# Mutating a minibinder against calmodulin

Calmodulin is a calcium-sensing protein that regulates many partners in eukaryotic cells. The site considered here lies in its C-terminal lobe, a methionine-rich hydrophobic surface bordered by glutamates.

Target sequence: MEQPPAPKLTDEQVEEFREAFSLFDKNGDGVISSKELGIVMRSLGQNPTEAELQDMINEVDFDGNGTIDFQEFLIMMARQIKNPLDEELELRESFKVFDKNGDGFINATELRHVMTTLGEKLTEEEVIEMIREADIDGDGKVNYEEFVKMMMSK

The starting design, a helical minibinder of 63 residues: PPPSLEERAFMKFLYKSTLRFLEREGASREEVREYRRAARRAMKRGDTEELVRLLRRVLRRYQ

This is the structural model for those sequences.
């Protein structure tokens, strides 16, 4: 059965997933029960539906032996996580929400305007503080590169 | 209804900026973890008012 290539996972993601997987690998055999798949995925912040879980299990456990190895688990996790290209597109659209005049910067006025539109009455000091945390070069506004660095950070 | 692009952009920006503020002020790992948990819960519900309340609590503590 052909599958699209799994999206690339960072080494940090793989180790996080290995730690979670190993907690359910009862005998150290390198496998977990298919019954445990949903629990492991939820411990890593995913929320697959029951139908999604069943589809994932059916793709790897045709004979019903009830086990999933770590490589299979990585493929399942990679599919559950958002596509990196989709994330970049969402970031570009998010920046446009704030950069109303399209000049490539978000200033305190633009940020406050968005927040007022959402019904939030932030003070000017609060807005300036939010800008400061993204504003690496200290010019009082946030360009796209600074925006991306903050939004992608851990 | 699911949150709009504007709501998601706002909530994520507020969340990330508040995390950087906490780091800059030297907040404990426990305080950061508590904020992450509360903020993520608010974002999942689309609760922008709660996210703003969390920001204000944090700012009051250090300012």
């Amino acid at each position: 059965m052909e599958q699209p290539p799994a999206p690339k996972l960072t080494d940090e993601q793989v180790e996080e997933f290995r730690e979670a997987f190993s907690l359910f690998d009862k005998n150290g055999d390198g496998v977990i029960s298919s019954k445990e798949l949903g629990i492991v995925m939820r411990s890593l912040g995913q929320n697959p539906t029951e139908a999604e879980l069943q589809d994932m299990i059916n793709e790897v456990d045709f004979d019903g032996n009830g086990t999933i190895d770590f490589q299979e688990f990585l493929i399942m996790m990679a599919r559950q996580i958002k596509n990196p290209l989709d994330e970049e597109l969402e970031l570009r659209e998010s920046f446009k929400v704030f950069d109303k005049n399209g000049d490539g910067f978000i200033n305190a006025t633009e940020l406050r305007h968005v927040m007022t539109t959402l019904g939030e009455k932030l003070t000017e000091e609060e807005v300036i503080e939010m800008i400061r945390e993204a504003d690496i070069d200290g010019d009082g506004k946030v360009n796209y590169e600074e925006f991306v660095k903050m939004m992608m950070s851990k | 209804p699911p949150p709009s692009l504007e709501e998601r952009a706002f909530m994520k920006f507020l969340y990330k900026s508040t995390l950087r503020f906490l780091e800059r002020e030297g907040a404990s790992r426990e305080e950061v973890r508590e904020y992450r948990r509360a903020a993520r819960r608010a974002m999942k519900r689309g609760d922008t008012e709660e996210l703003v309340r969390l920001l204000r609590r944090v700012l009051r503590r250090y300012q």

All structures and binding effects here are computed, not measured in a laboratory. Each variant is built from, and compared with, the best design so far, called the baseline.

## Glu6Asp/Lys16Arg/Arg24Lys

Glu6Asp/Lys16Arg/Arg24Lys scores far below the starting design. Originally, these first-helix residues all reach calmodulin: Glu6 forms a salt bridge with its Lys100, Lys16 lies against its Met150 and Met151, and Arg24 pairs with its Glu129 and Glu133. The variant cannot be placed reliably. Every charge is preserved, so side-chain length or shape probably matters, though it is unclear where.

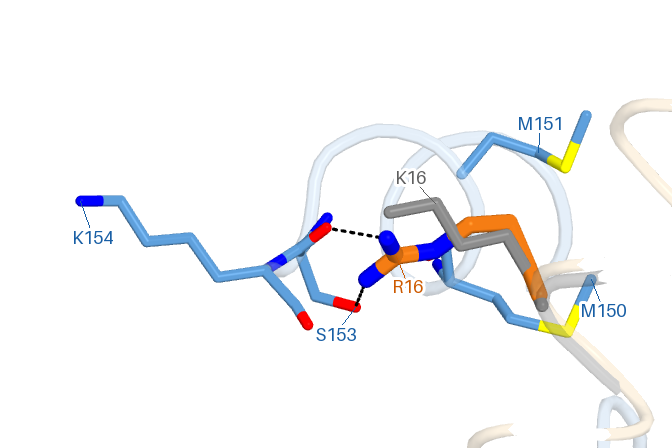
Lys16Arg near target Met150, Met151, Ser153 and Lys154, with the old side chain gray, the new one orange and target residues blue. Here and below, any dashes link polar atoms that lie close in one sampled model; some don't hold up in repeat predictions, and the text doesn't count them.

## Arg20Ala

Arg20Ala is expected to be a weaker binder. From the first helix, arginine hydrogen-bonds to the backbone of target Glu133 and rests against that residue and Met150. Alanine only grazes Glu133, suggesting that the position benefits from a long side chain with a polar tip.

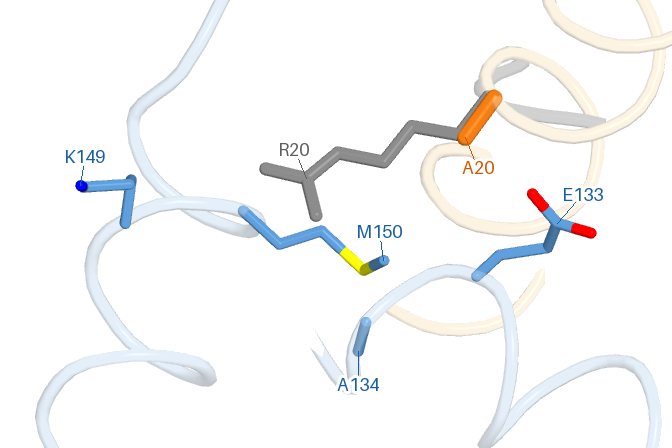
Arg20Ala beside target Glu133, Ala134, Lys149 and Met150.

## Leu5Pro

Leu5Pro is predicted to destabilize the complex. Leucine, early in the first helix, sits against target Glu93 and Val97. Proline makes no lasting contact, and binder Glu6 loses its salt bridge to target Lys100. Lost packing may be responsible, as may proline's constraint on the backbone.

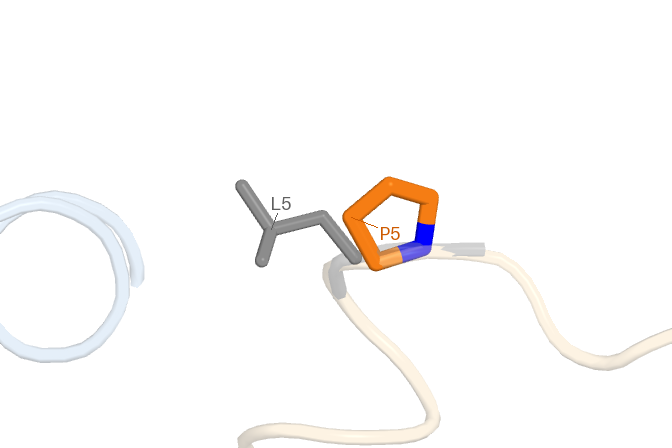
Leu5Pro, with the old binder overlaid on the new pose and no target residue near enough to draw.

## Ser17Trp/Phe21Asn

By the model, Ser17Trp/Phe21Asn is far less likely to bind. In the baseline's first helix, Ser17 meets target Met130, while Phe21 covers target Glu129 and Glu133. No dependable pose emerges for the variant. Tryptophan may crowd a tight space, or asparagine may fail to replace the ring's packing.

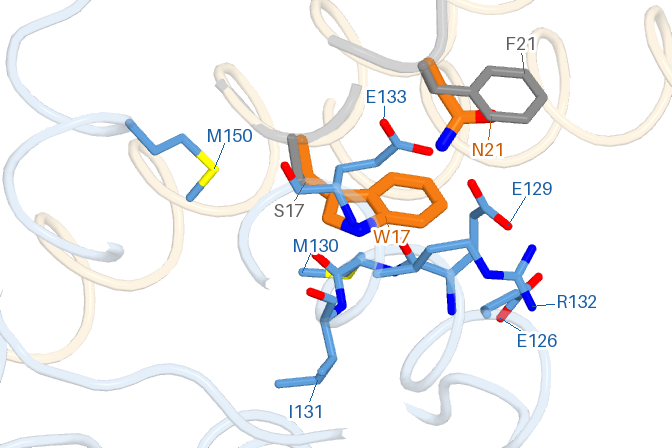
Ser17Trp/Phe21Asn laid onto the earlier pose, near target Glu129, Met130 and Glu133.

## Lys12Tyr/Lys16Tyr

Lys12Tyr/Lys16Tyr scores below the baseline. Both first-helix lysines touch target Met151, and Lys16 also hydrogen-bonds to the backbone of target Ser153. The tyrosines instead bond to target Glu90 and Glu87, respectively, and the binder shifts. Its Phe13 leaves target Met150 and its Glu6 leaves target Lys100, so the new contacts apparently do not repay the losses.

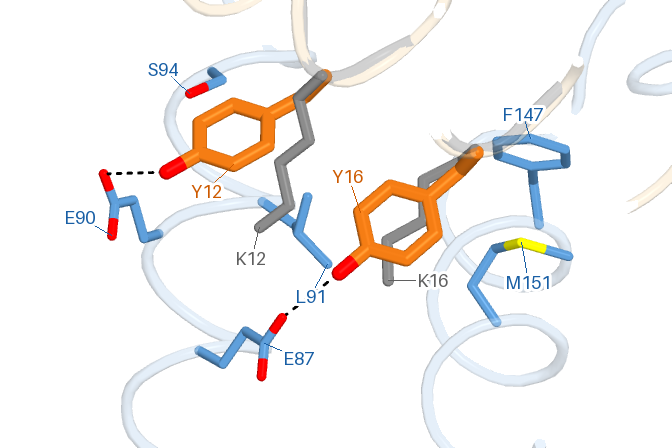
Lys12Tyr/Lys16Tyr near target Glu87, Glu90, Leu91 and Met151, with the old binder overlaid on the new pose.

## Glu7Gln

Glu7Gln scores about level with the baseline and is not kept. Either side chain rests against target Leu118 from the first helix, suggesting that the negative charge matters little here.

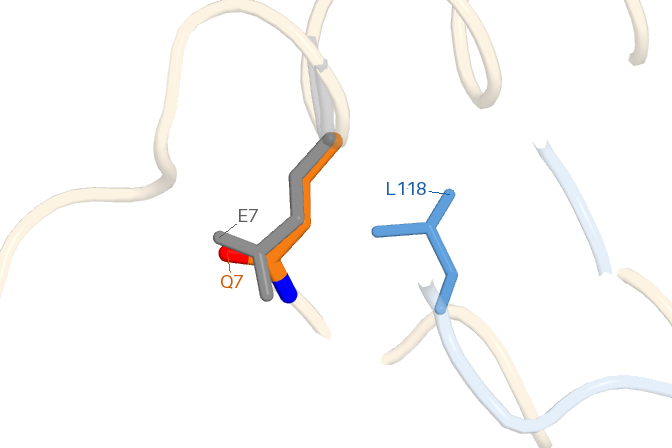
Glu7Gln beside target Leu118, with the old binder overlaid on the new pose.

## Glu6Gln/Arg20Trp/Gln63His

Glu6Gln/Arg20Trp/Gln63His is expected to be a much weaker binder. In the baseline, Glu6 pairs with target Lys100, Arg20 bonds to the backbone of target Glu133, and the terminal Gln63 only brushes target Glu129. The variant's placement is uncertain. Losing the charge at position 6 or adding a bulky ring at 20 could hurt, but the effects cannot be separated.

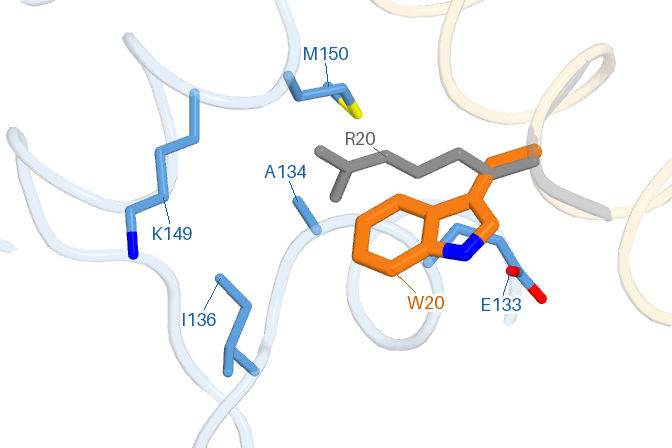
Arg20Trp laid onto the earlier pose, near target Glu133, Ile136 and Met150.

## Leu55Tyr

Leu55Tyr is predicted to stabilize the complex and becomes the baseline. From the third helix, leucine scarcely reaches target Leu122 and Met130. Tyrosine settles against both and against target Glu126, whose backbone it hydrogen-bonds. Binder Ser17 also gains a bond to the backbone of target Met130. The larger ring appears to fill unused space while its hydroxyl finds a polar partner.

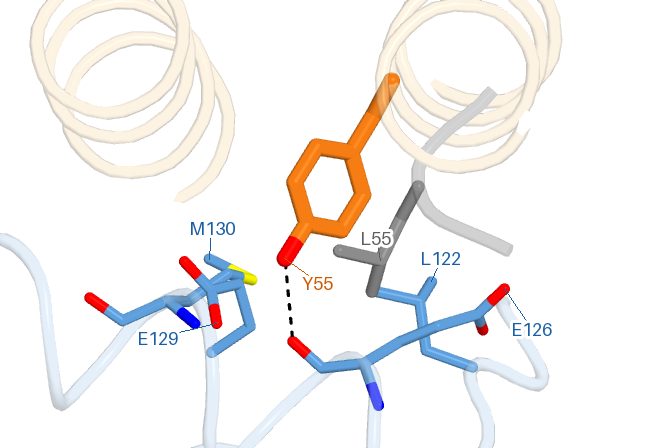
Leu55Tyr among target Leu122, Glu126, Glu129 and Met130.

## Phe21Tyr

Phe21Tyr leaves predicted binding essentially unchanged, and phenylalanine stays. Both rings lie across target Glu129 and Glu133. The added hydroxyl finds no hydrogen-bond partner on calmodulin, and binder Ser17 loses its bond to target Met130 at no evident net cost.

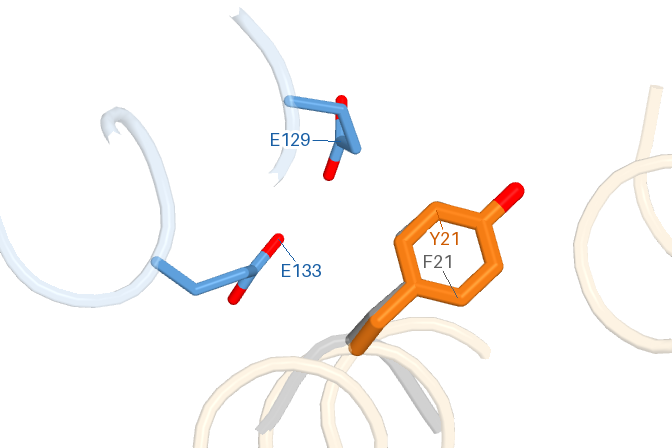
Phe21Tyr beside target Glu129 and Glu133.

## Lys12Asn/Leu14Ala

Lys12Asn/Leu14Ala scores above the baseline, and both mutations carry forward. The smaller first-helix residues keep their partners, target Met151 for position 12 and Met130 for 14. The gains come nearby: binder Phe10, Phe13 and Ser17 pick up packing with target Met130, Met151 and Met150, respectively. Less bulk may let the helix seat better, although neither mutation can be credited alone.

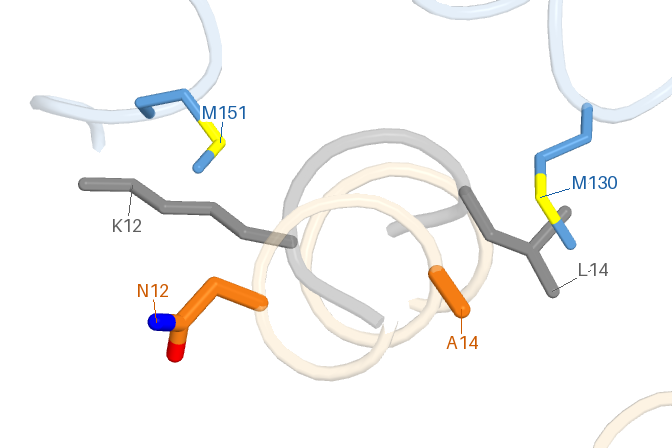
Lys12Asn/Leu14Ala with target Met130 and Met151.

## Phe10His/Arg37Met

Phe10His/Arg37Met is predicted to destabilize the complex severely. Histidine retains phenylalanine's contacts with target Met115 and Leu118 but loses Met130, and the packing just gained by binder Phe13 and Ser17 disappears. In the second helix, Arg37 only skims target Asp61, and methionine holds no contact. The likelier cause is therefore a polar ring in a hydrophobic pocket.

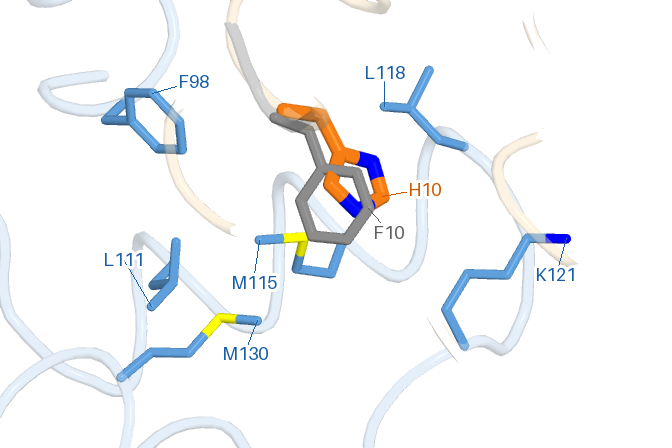
Phe10His among target Phe98, Leu111, Met115, Leu118 and Met130.

## Arg40Glu/Thr48Val/Arg56Lys

Arg40Glu/Thr48Val/Arg56Lys is expected to be a stronger binder and becomes the baseline. In the second helix, Arg40 pairs with target Glu59 but sits near the like-charged target Arg79; glutamate engages neither. In the third, Val48 keeps threonine's packing against target Glu120 without its hydrogen bond. Lys56 preserves a bond to the backbone of target Lys121 but drops the salt bridge to target Glu126.

Elsewhere, binder Glu6 regains its pairing with target Lys100. Relief of repulsion at position 40 may help, but these mixed changes do not clearly explain the gain.

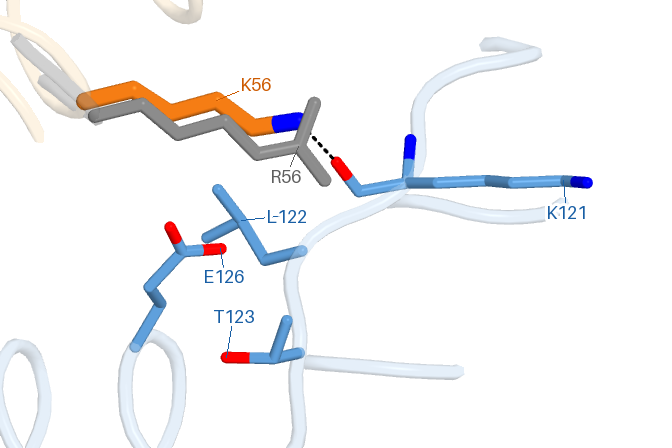
Arg56Lys near target Lys121, Leu122, Thr123 and Glu126.

## Phe21Tyr, revisited

On this baseline, Phe21Tyr again scores about the same and is set aside. The ring still covers target Glu129 and Glu133. Binder Arg20 gains a bond to the backbone of target Lys149, while binder Asn12 loses touch with target Met151. Either aromatic residue seems to serve.

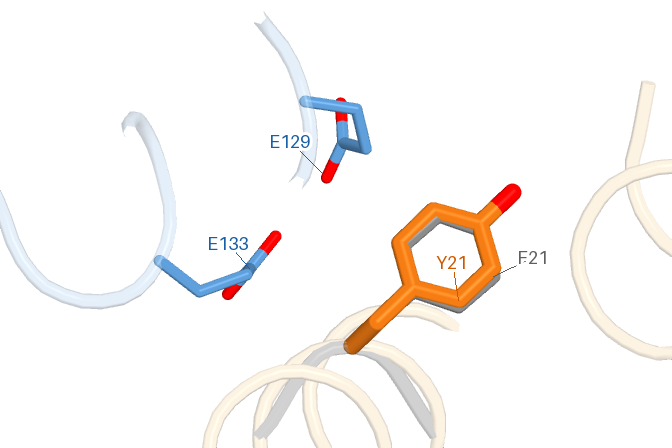
Phe21Tyr near target Glu129 and Glu133, with the old binder overlaid on the new pose.

## Asn12Glu

Asn12Glu is about as likely to bind as the baseline, by the model, so asparagine remains. Both residues touch target Met151. Binder Arg8 loses its salt bridge to target Glu90, which suggests that this pairing contributes little.

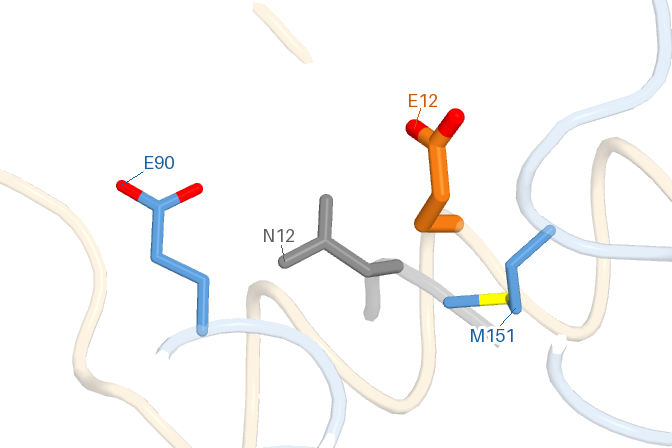
Asn12Glu with target Glu90 and Met151.

## Ala9Asn/Phe13Leu/Lys16Gln

Ala9Asn/Phe13Leu/Lys16Gln scores far below the baseline. Beforehand, Ala9 fits against target Ser94, Val97 and Phe98, Phe13 nestles among target Phe98, Met130, Ala134, Phe147, Met150 and Met151, and Lys16 bonds to the backbone of target Ser153. The variant yields no trustworthy pose. Added polar bulk at 9 and an underfilled pocket at 13 are plausible causes, but no mutation is isolated.

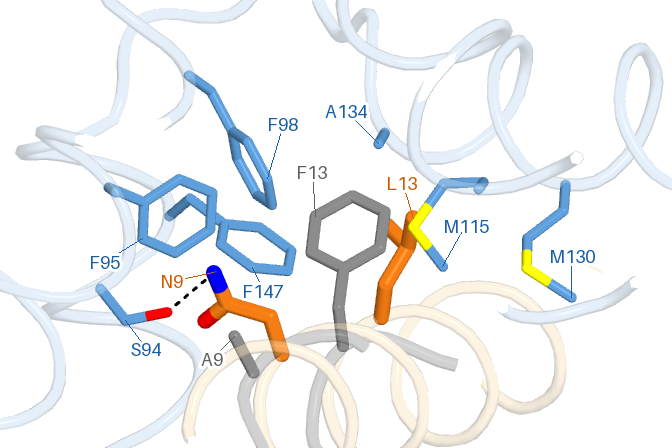
Ala9Asn/Phe13Leu among target Ser94, Phe98, Met130 and Phe147.

## Arg20Ser/Arg24Leu

Arg20Ser/Arg24Leu is predicted to destabilize the complex. Serine still hydrogen-bonds to target Glu133 but no longer reaches Met150. Leucine gives up arginine's salt bridges to target Glu129 and Glu133, leaving only a glancing contact. Together with Arg20Ala, this suggests that the acidic rim suits long, positive side chains.

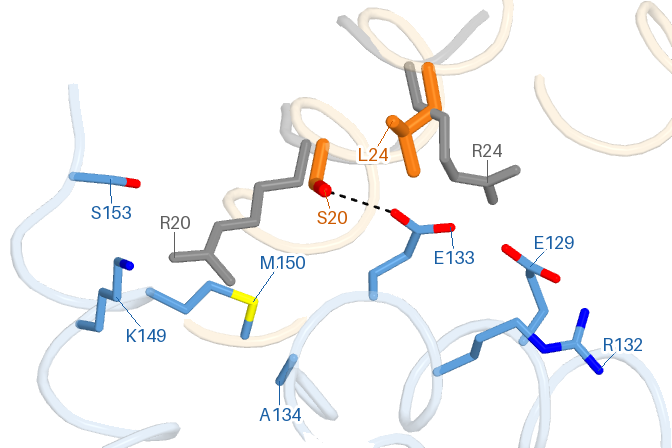
Arg20Ser/Arg24Leu near target Glu129, Arg132, Glu133 and Met150.

## Lys12Asn/Leu14Ala/Arg40Glu/Thr48Val/Leu55Tyr/Arg56Lys

The best design carries these six mutations. It scores far above the start, and its interface is predicted with confidence.

Final sequence: PPPSLEERAFMNFAYKSTLRFLEREGASREEVREYRRAAERAMKRGDVEELVRLYKRVLRRYQ

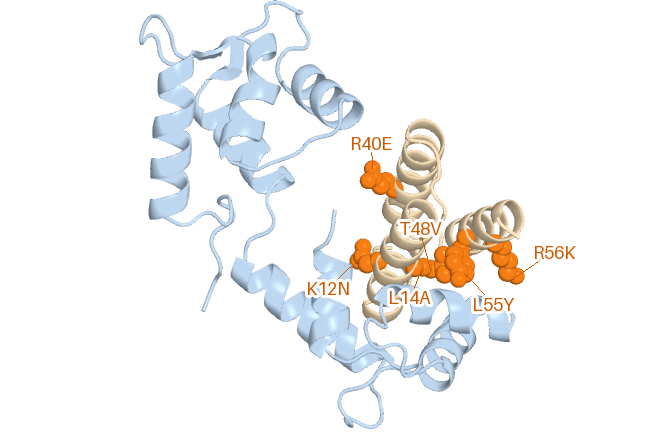
The final complex, with calmodulin pale blue, the binder pale orange and the mutated side chains as orange spheres.

## What calmodulin wants from a binder

The predictions favor a helix that sets large hydrophobic rings, Phe10 and Phe13, among calmodulin's methionines, with Leu5 extending the packing. Small residues at binder positions 9, 14 and 17 appear to allow a close fit, though the evidence for them and for the rings comes from combined mutations. The clearest single gain is binder Tyr55, which adds both packing and backbone hydrogen bonding around target Glu126 and Met130.

At the rim, the model prefers long, charged binder residues: Lys16 along target Met150 and Met151, Arg20 and Arg24 beside target Glu133, and Glu6 facing target Lys100. There is latitude for glutamate or glutamine at binder position 7, asparagine or glutamate at 12, and phenylalanine or tyrosine at 21.

The predictions argue against proline at 5 and a short side chain at 20. More tentatively, they disfavor polar residues at 9 and 10, tryptophan at 17 or 20, and paired tyrosines at 12 and 16. Even mutations that preserve charge can together carry a large predicted cost.